Interviewer: The target is a HicB-like antitoxin domain protein, with this sequence: MLIYPAIFHRTIEGGYIVVFPDFDDGATEGQTLEQAMEMAEDYIGTYLYDDFIKGKDLPKASDINKISIEIPEDEKEFYIEGESFKTLVSLDMMKYVNECKSATVRKNVTIPSWLNEMGKNHNLNFSNLLQEAIKKELDIE

The starting binder is a nanobody: QVQLQESGGGLVQAGGSLRLSCAASGSISSIDSMTWYRQAPGKQREWVATMRARDRPSYASSVEGRFTLSRDNAKNTVYLQMNSLKPEDTAVYYCNLLRGLSHYWGQGTQVTVSS

Where do they meet?

Designer: The binder's CDR1 and CDR2 face a target helix carrying M39, D42, Y43, T46 and Y47. CDR3 lies across the target's strand residues I17, A27 and T28 and reaches loops around D25 and Y79, while the framework meets target E13, E29 and Q31. Numbering is sequential along each chain, with no antibody scheme. All structures and binding effects here are computed, not measured.

Interviewer: Each round alters the template, meaning the best design so far. What does R54D do in CDR2?

Designer: Predicted binding is reduced. The arginine packs against target Y49 and forms a salt bridge with D50. The variant cannot be placed reliably, but an acid would plausibly be repelled where a base was attracted. R54 stays.

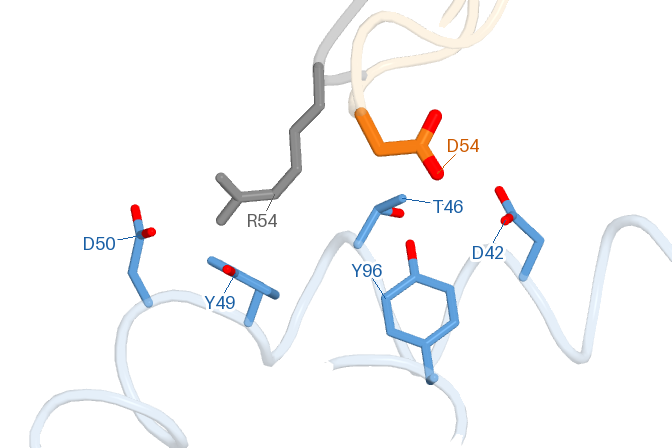
R54D overlaid on the earlier design's pose near target D42, Y49 and D50, with the old side chain gray, the new one orange and target residues blue. Only one of the repeated predictions is pictured each time, with dashes for its possible hydrogen bonds; the text counts only contacts that most of the models share.

Interviewer: And R52T, in the same loop?

Designer: Predicted binding is essentially unchanged, so the template stands. Arginine rests on target M39 and pairs with D42, whereas threonine only grazes M39. That salt bridge seems dispensable, perhaps because binder R56 also pairs with D42.

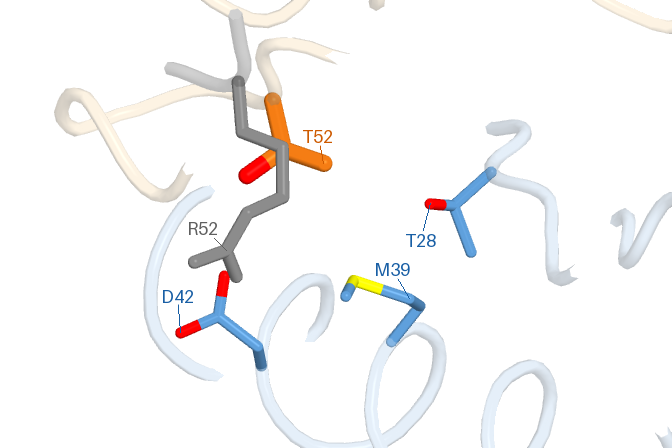
R52T with target T28, M39 and D42.

Interviewer: What about L98F in CDR3?

Designer: It is expected to be a weaker binder, and L98 is kept. Leucine sits against target I17, A27 and T28. Phenylalanine yields no trustworthy pose, so I can only infer that its rigid ring fits this strand surface poorly.

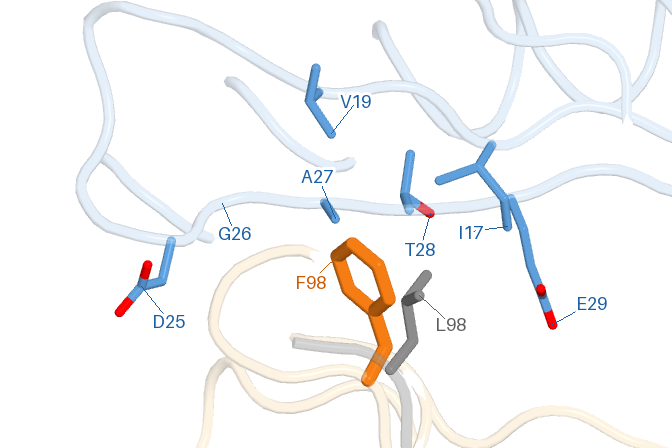
L98F overlaid on the earlier design's pose, with target I17, A27 and T28.

Interviewer: How does L101I fare, further along CDR3?

Designer: It reduces predicted binding and is dropped. Leucine contacts target H9, I17, V19, I71, P72 and Y79, and its backbone hydrogen-bonds to Y79. The isoleucine variant's placement is uncertain, though branching next to the backbone may be awkward in these surroundings.

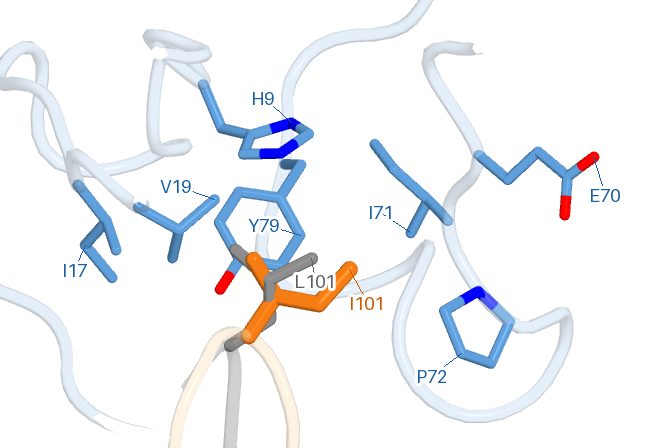
L101I with target H9, I17, V19, P72 and Y79.

Interviewer: And L101A?

Designer: This one is expected to be a stronger binder and becomes the template. Alanine gives up much of leucine's packing but keeps target P72, Y79 and the backbone hydrogen bond. The hydrogen bond to target E75 passes from binder S102 to the backbone of H103, and binder R45 and R54 gain packing on target E13 and T46, respectively. A small side chain may let the loop settle more comfortably than leucine or isoleucine does.

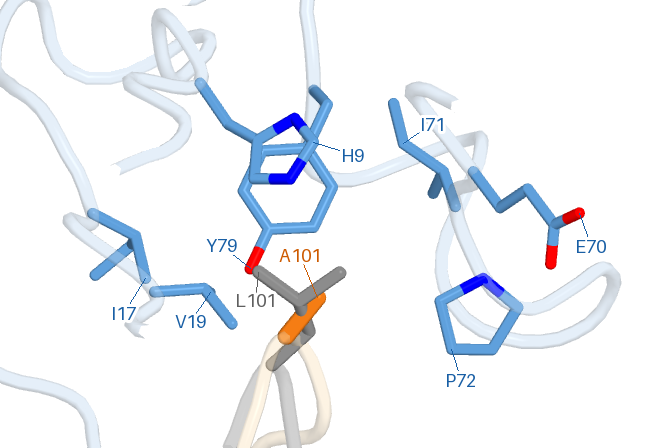
L101A with target I17, V19, P72 and Y79.

Interviewer: What happens with I31L in CDR1?

Designer: Predicted binding holds about level, and the template keeps I31. Leucine adds target T46 to the existing contact with Y47. Meanwhile, binder R54 trades its salt bridge with target D50 for a hydrogen bond to Y96, and binder R45 loses its packing on E13. The gains and losses may cancel.

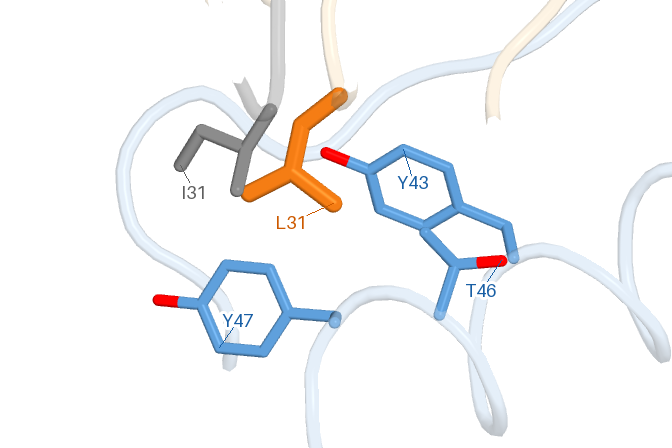
I31L with target Y43, T46 and Y47.

Interviewer: What does R99K do in CDR3?

Designer: It makes no real difference to predicted binding and is not adopted. Arginine only brushes target D25, and lysine brushes D24 and D25. Both offer a positive charge near this acidic loop without engaging it firmly.

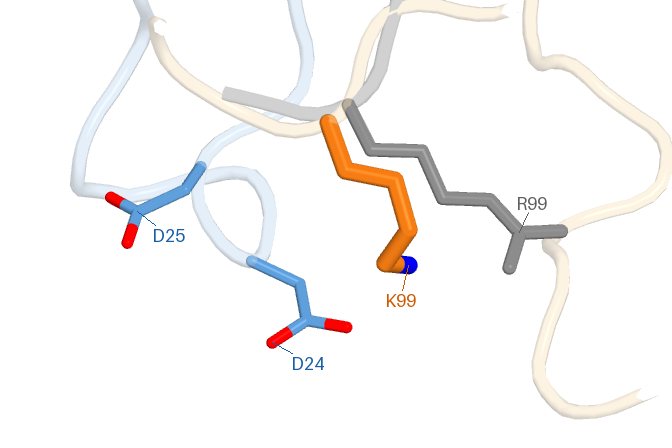
R99K with target D24 and D25.

Interviewer: What about S33D/T50K/L98G, spanning all three CDRs?

Designer: Predicted binding is sharply reduced, so the template stays. Beforehand, binder S33 lies lightly against target A27 and Y43, T50 skims E29, and L98 covers I17, A27 and T28. No dependable pose emerges afterward. Glycine removes a hydrophobic side chain, and the new charges could be costly to bury, but the blame cannot be assigned to any one substitution.

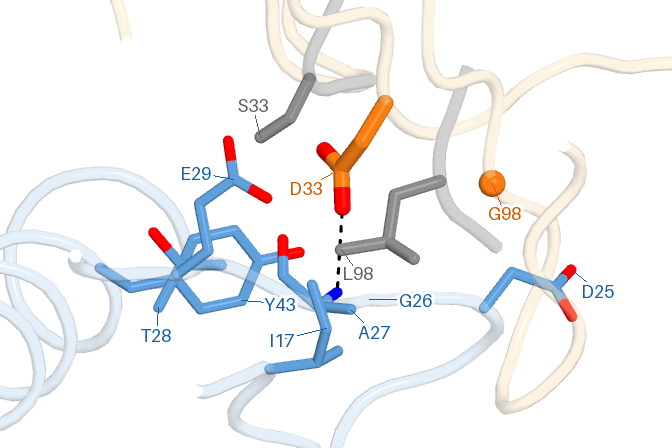
L98G and S33D with target I17, A27, T28, E29 and Y43.

Interviewer: And I31L/A53I/P57I, across CDR1 and CDR2?

Designer: Predicted binding is improved, and all three enter the template. L31 reaches target Y43 and T46 as well as Y47. Where alanine scarcely met target T46, I53 packs against M39, D42 and Y43. Neither residue at 57 makes lasting contact. In the framework, Y37 switches its hydrogen bond from target E29 to E13.

Fuller hydrophobic coverage of the helix is a plausible explanation. I31L was neutral alone, but this round does not separate the other substitutions or their combined effect.

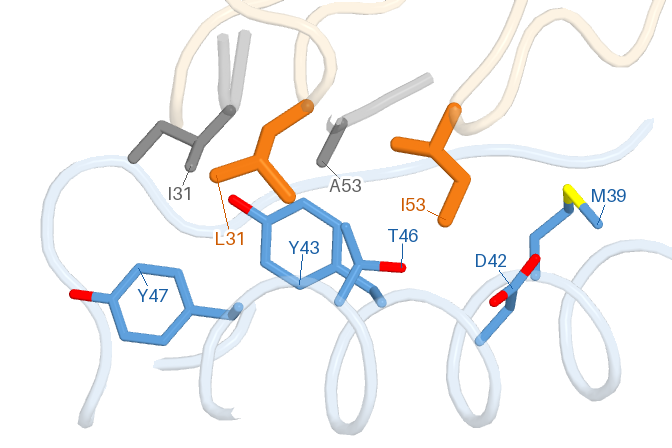
I31L and A53I with target M39, D42, Y43, T46 and Y47.

Interviewer: What comes of R52Y?

Designer: The variant is expected to be a stronger binder and takes over as the template. By now, R52 packs on target E29 and M39, forms a salt bridge with E29, and hydrogen-bonds to Q35 and the E29 backbone. Tyrosine replaces those polar links with packing across E29, Q35 and M39. Binder S33 also gains a hydrogen bond to target E29, and I53 reaches T46. Given the earlier neutral threonine, charge seems optional here, while a broad ring may suit the surface better.

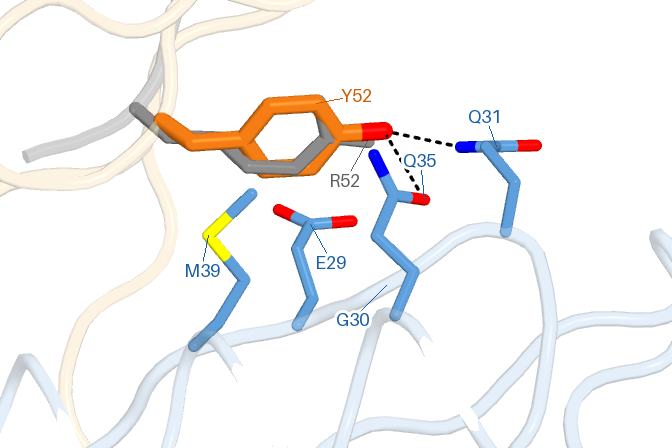
R52Y with target E29, Q35 and M39.

Interviewer: What does R54D do on this template?

Designer: Predicted binding is reduced, so arginine remains. R54 now lies against target D42 and T46, with a salt bridge to D42 and a hydrogen bond to Y96. Aspartate puts a negative charge beside D42, and repulsion is a likely cost. Binder S33, I53 and R56 also lose contacts.

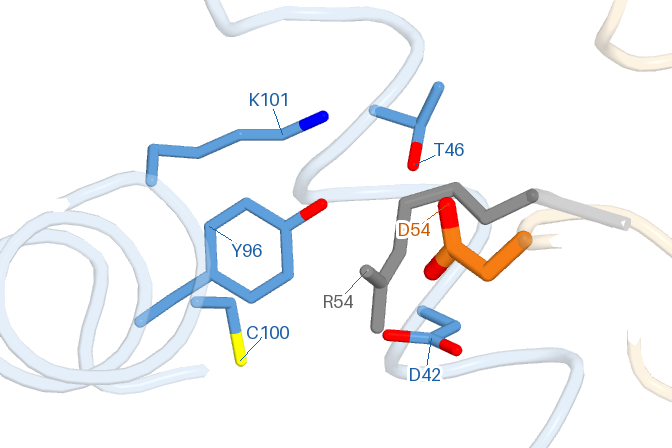
R54D with target D42, T46 and Y96.

Interviewer: And L31F?

Designer: Predicted binding is about the same, and L31 is retained. Leucine's packing on target Y43, T46 and Y47 disappears, with no consistent contact from phenylalanine. Binder D32 instead meets target G26 and A27, hydrogen-bonding to the A27 backbone, while binder Y37 loses E13. A rearranged CDR1 may compensate.

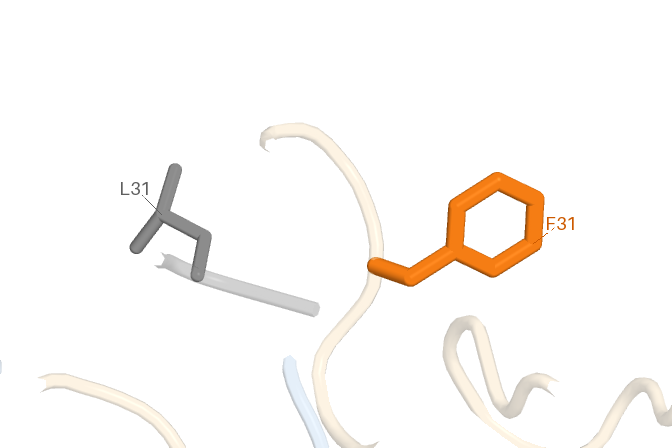
L31F with the old binder overlaid on the new pose, where no target residue is near enough to draw.

Interviewer: How about L31G?

Designer: That is expected to be a much weaker binder and is set aside. Leucine's packing gives way to just a backbone hydrogen bond with target Y43. Hydrogen bonds from binder S33 to target E29 and from binder Y37 to E13 also vanish. Since phenylalanine is tolerated without steady contact, lost packing is an incomplete explanation; glycine may also make the loop too flexible.

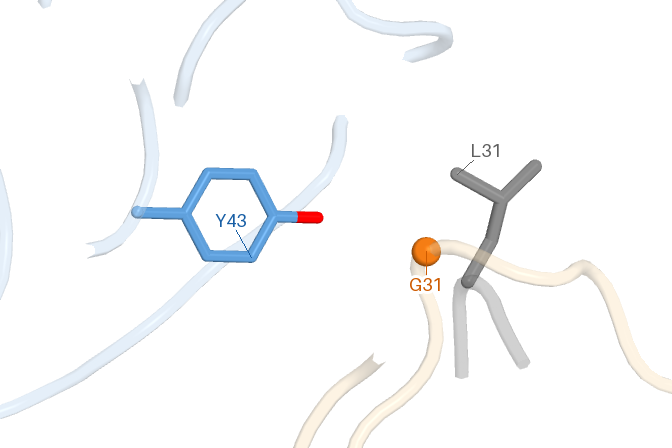
L31G with the old binder overlaid on the new pose, showing target Y43.

Interviewer: What is the effect of R54A?

Designer: It lowers predicted binding, leaving the template as it is. Alanine keeps none of arginine's contacts with target D42, T46 and Y96, and binder R56 stops packing on D42. No negative charge is introduced, which suggests that arginine itself contributes and that aspartate's cost goes beyond repulsion.

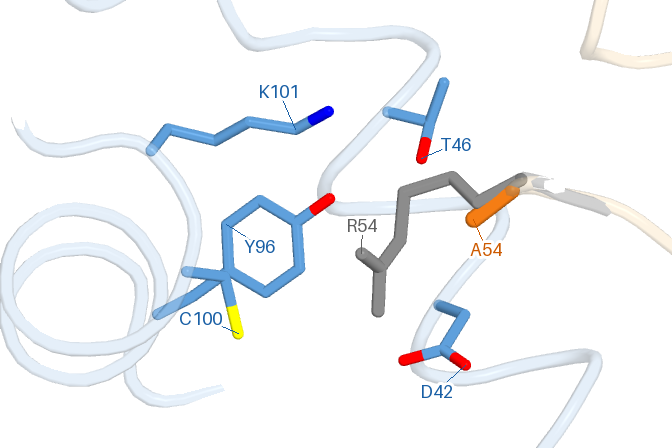
R54A with target D42, T46 and Y96.

Interviewer: And L31G/I53A/R54N together?

Designer: A weaker binder is expected, and none of them is carried forward. G31 only skims target A27 and Y43. A53 keeps Y43 but loses M39, D42 and T46. N54 hydrogen-bonds to target D42 and packs on T46, without arginine's salt bridge. Thinner coverage of the helix probably hurts, though the contacts do not explain why the drop is milder than with L31G alone.

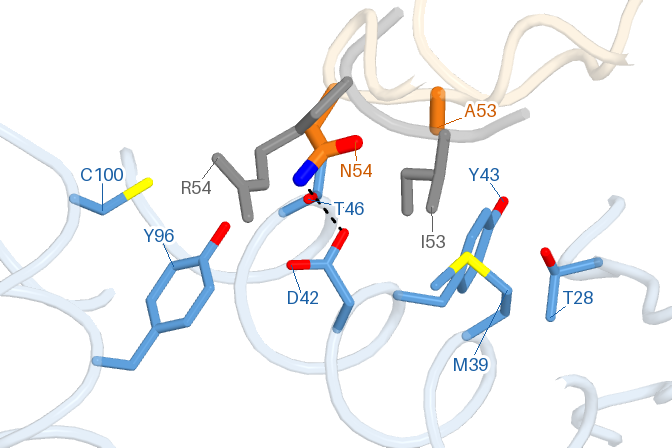
R54N and I53A with target M39, D42, Y43 and T46.

Interviewer: What does S102P do in CDR3?

Designer: Predicted binding is improved, making this the new template. Serine rests on target E75, whereas proline nestles against I17, F78 and Y79. Binder A101 picks up E75, and binder T35 hydrogen-bonds to target E29, although binder Y37, I53 and R56 each give up some contact. Proline's nonpolar ring probably suits this hydrophobic patch, and it may also steady the loop.

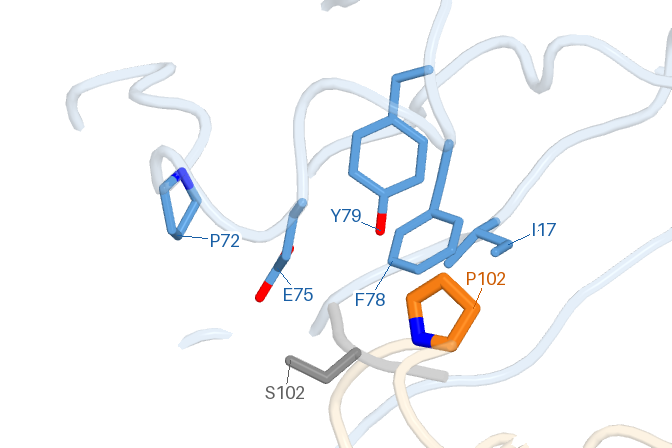
S102P with target I17, E75, F78 and Y79.

Interviewer: Which design is best overall?

Designer: The one carrying I31L/R52Y/A53I/P57I/L101A/S102P. It is expected to be a much stronger binder than the start, and its interface is modelled with confidence.

Its sequence is: QVQLQESGGGLVQAGGSLRLSCAASGSISSLDSMTWYRQAPGKQREWVATMYIRDRISYASSVEGRFTLSRDNAKNTVYLQMNSLKPEDTAVYYCNLLRGAPHYWGQGTQVTVSS

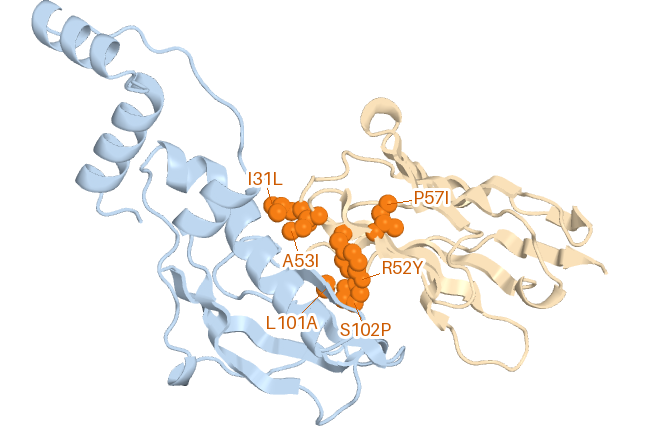
The final complex, with the target pale blue, the binder pale orange and side chains that differ from the start as orange spheres.

Interviewer: So what does this target want from a binder?

Designer: The predictions favor hydrophobic coverage of its helix, with positive charge beside D42. That means leucine or isoleucine at binder 31 near target Y47, tyrosine at 52 across target E29, Q35 and M39, and arginine at 54. Binder I53 and R56 also meet this helix, though their individual contributions are untested.

In CDR3, they favor leucine at 98 over the target's strands, a small alanine at 101, and proline at 102 against target I17, F78 and Y79. Position 99 accepts arginine or lysine. Around these, the modelled interface includes a backbone hydrogen bond from binder G100 to target D25, a hydrogen bond from binder T35 to target E29, and a salt bridge from binder R45 to target E13.

The predictions argue against glycine at binder 31, aspartate or alanine at 54, phenylalanine at 98 and isoleucine at 101. Extra bulk appears useful only where the target has room for it.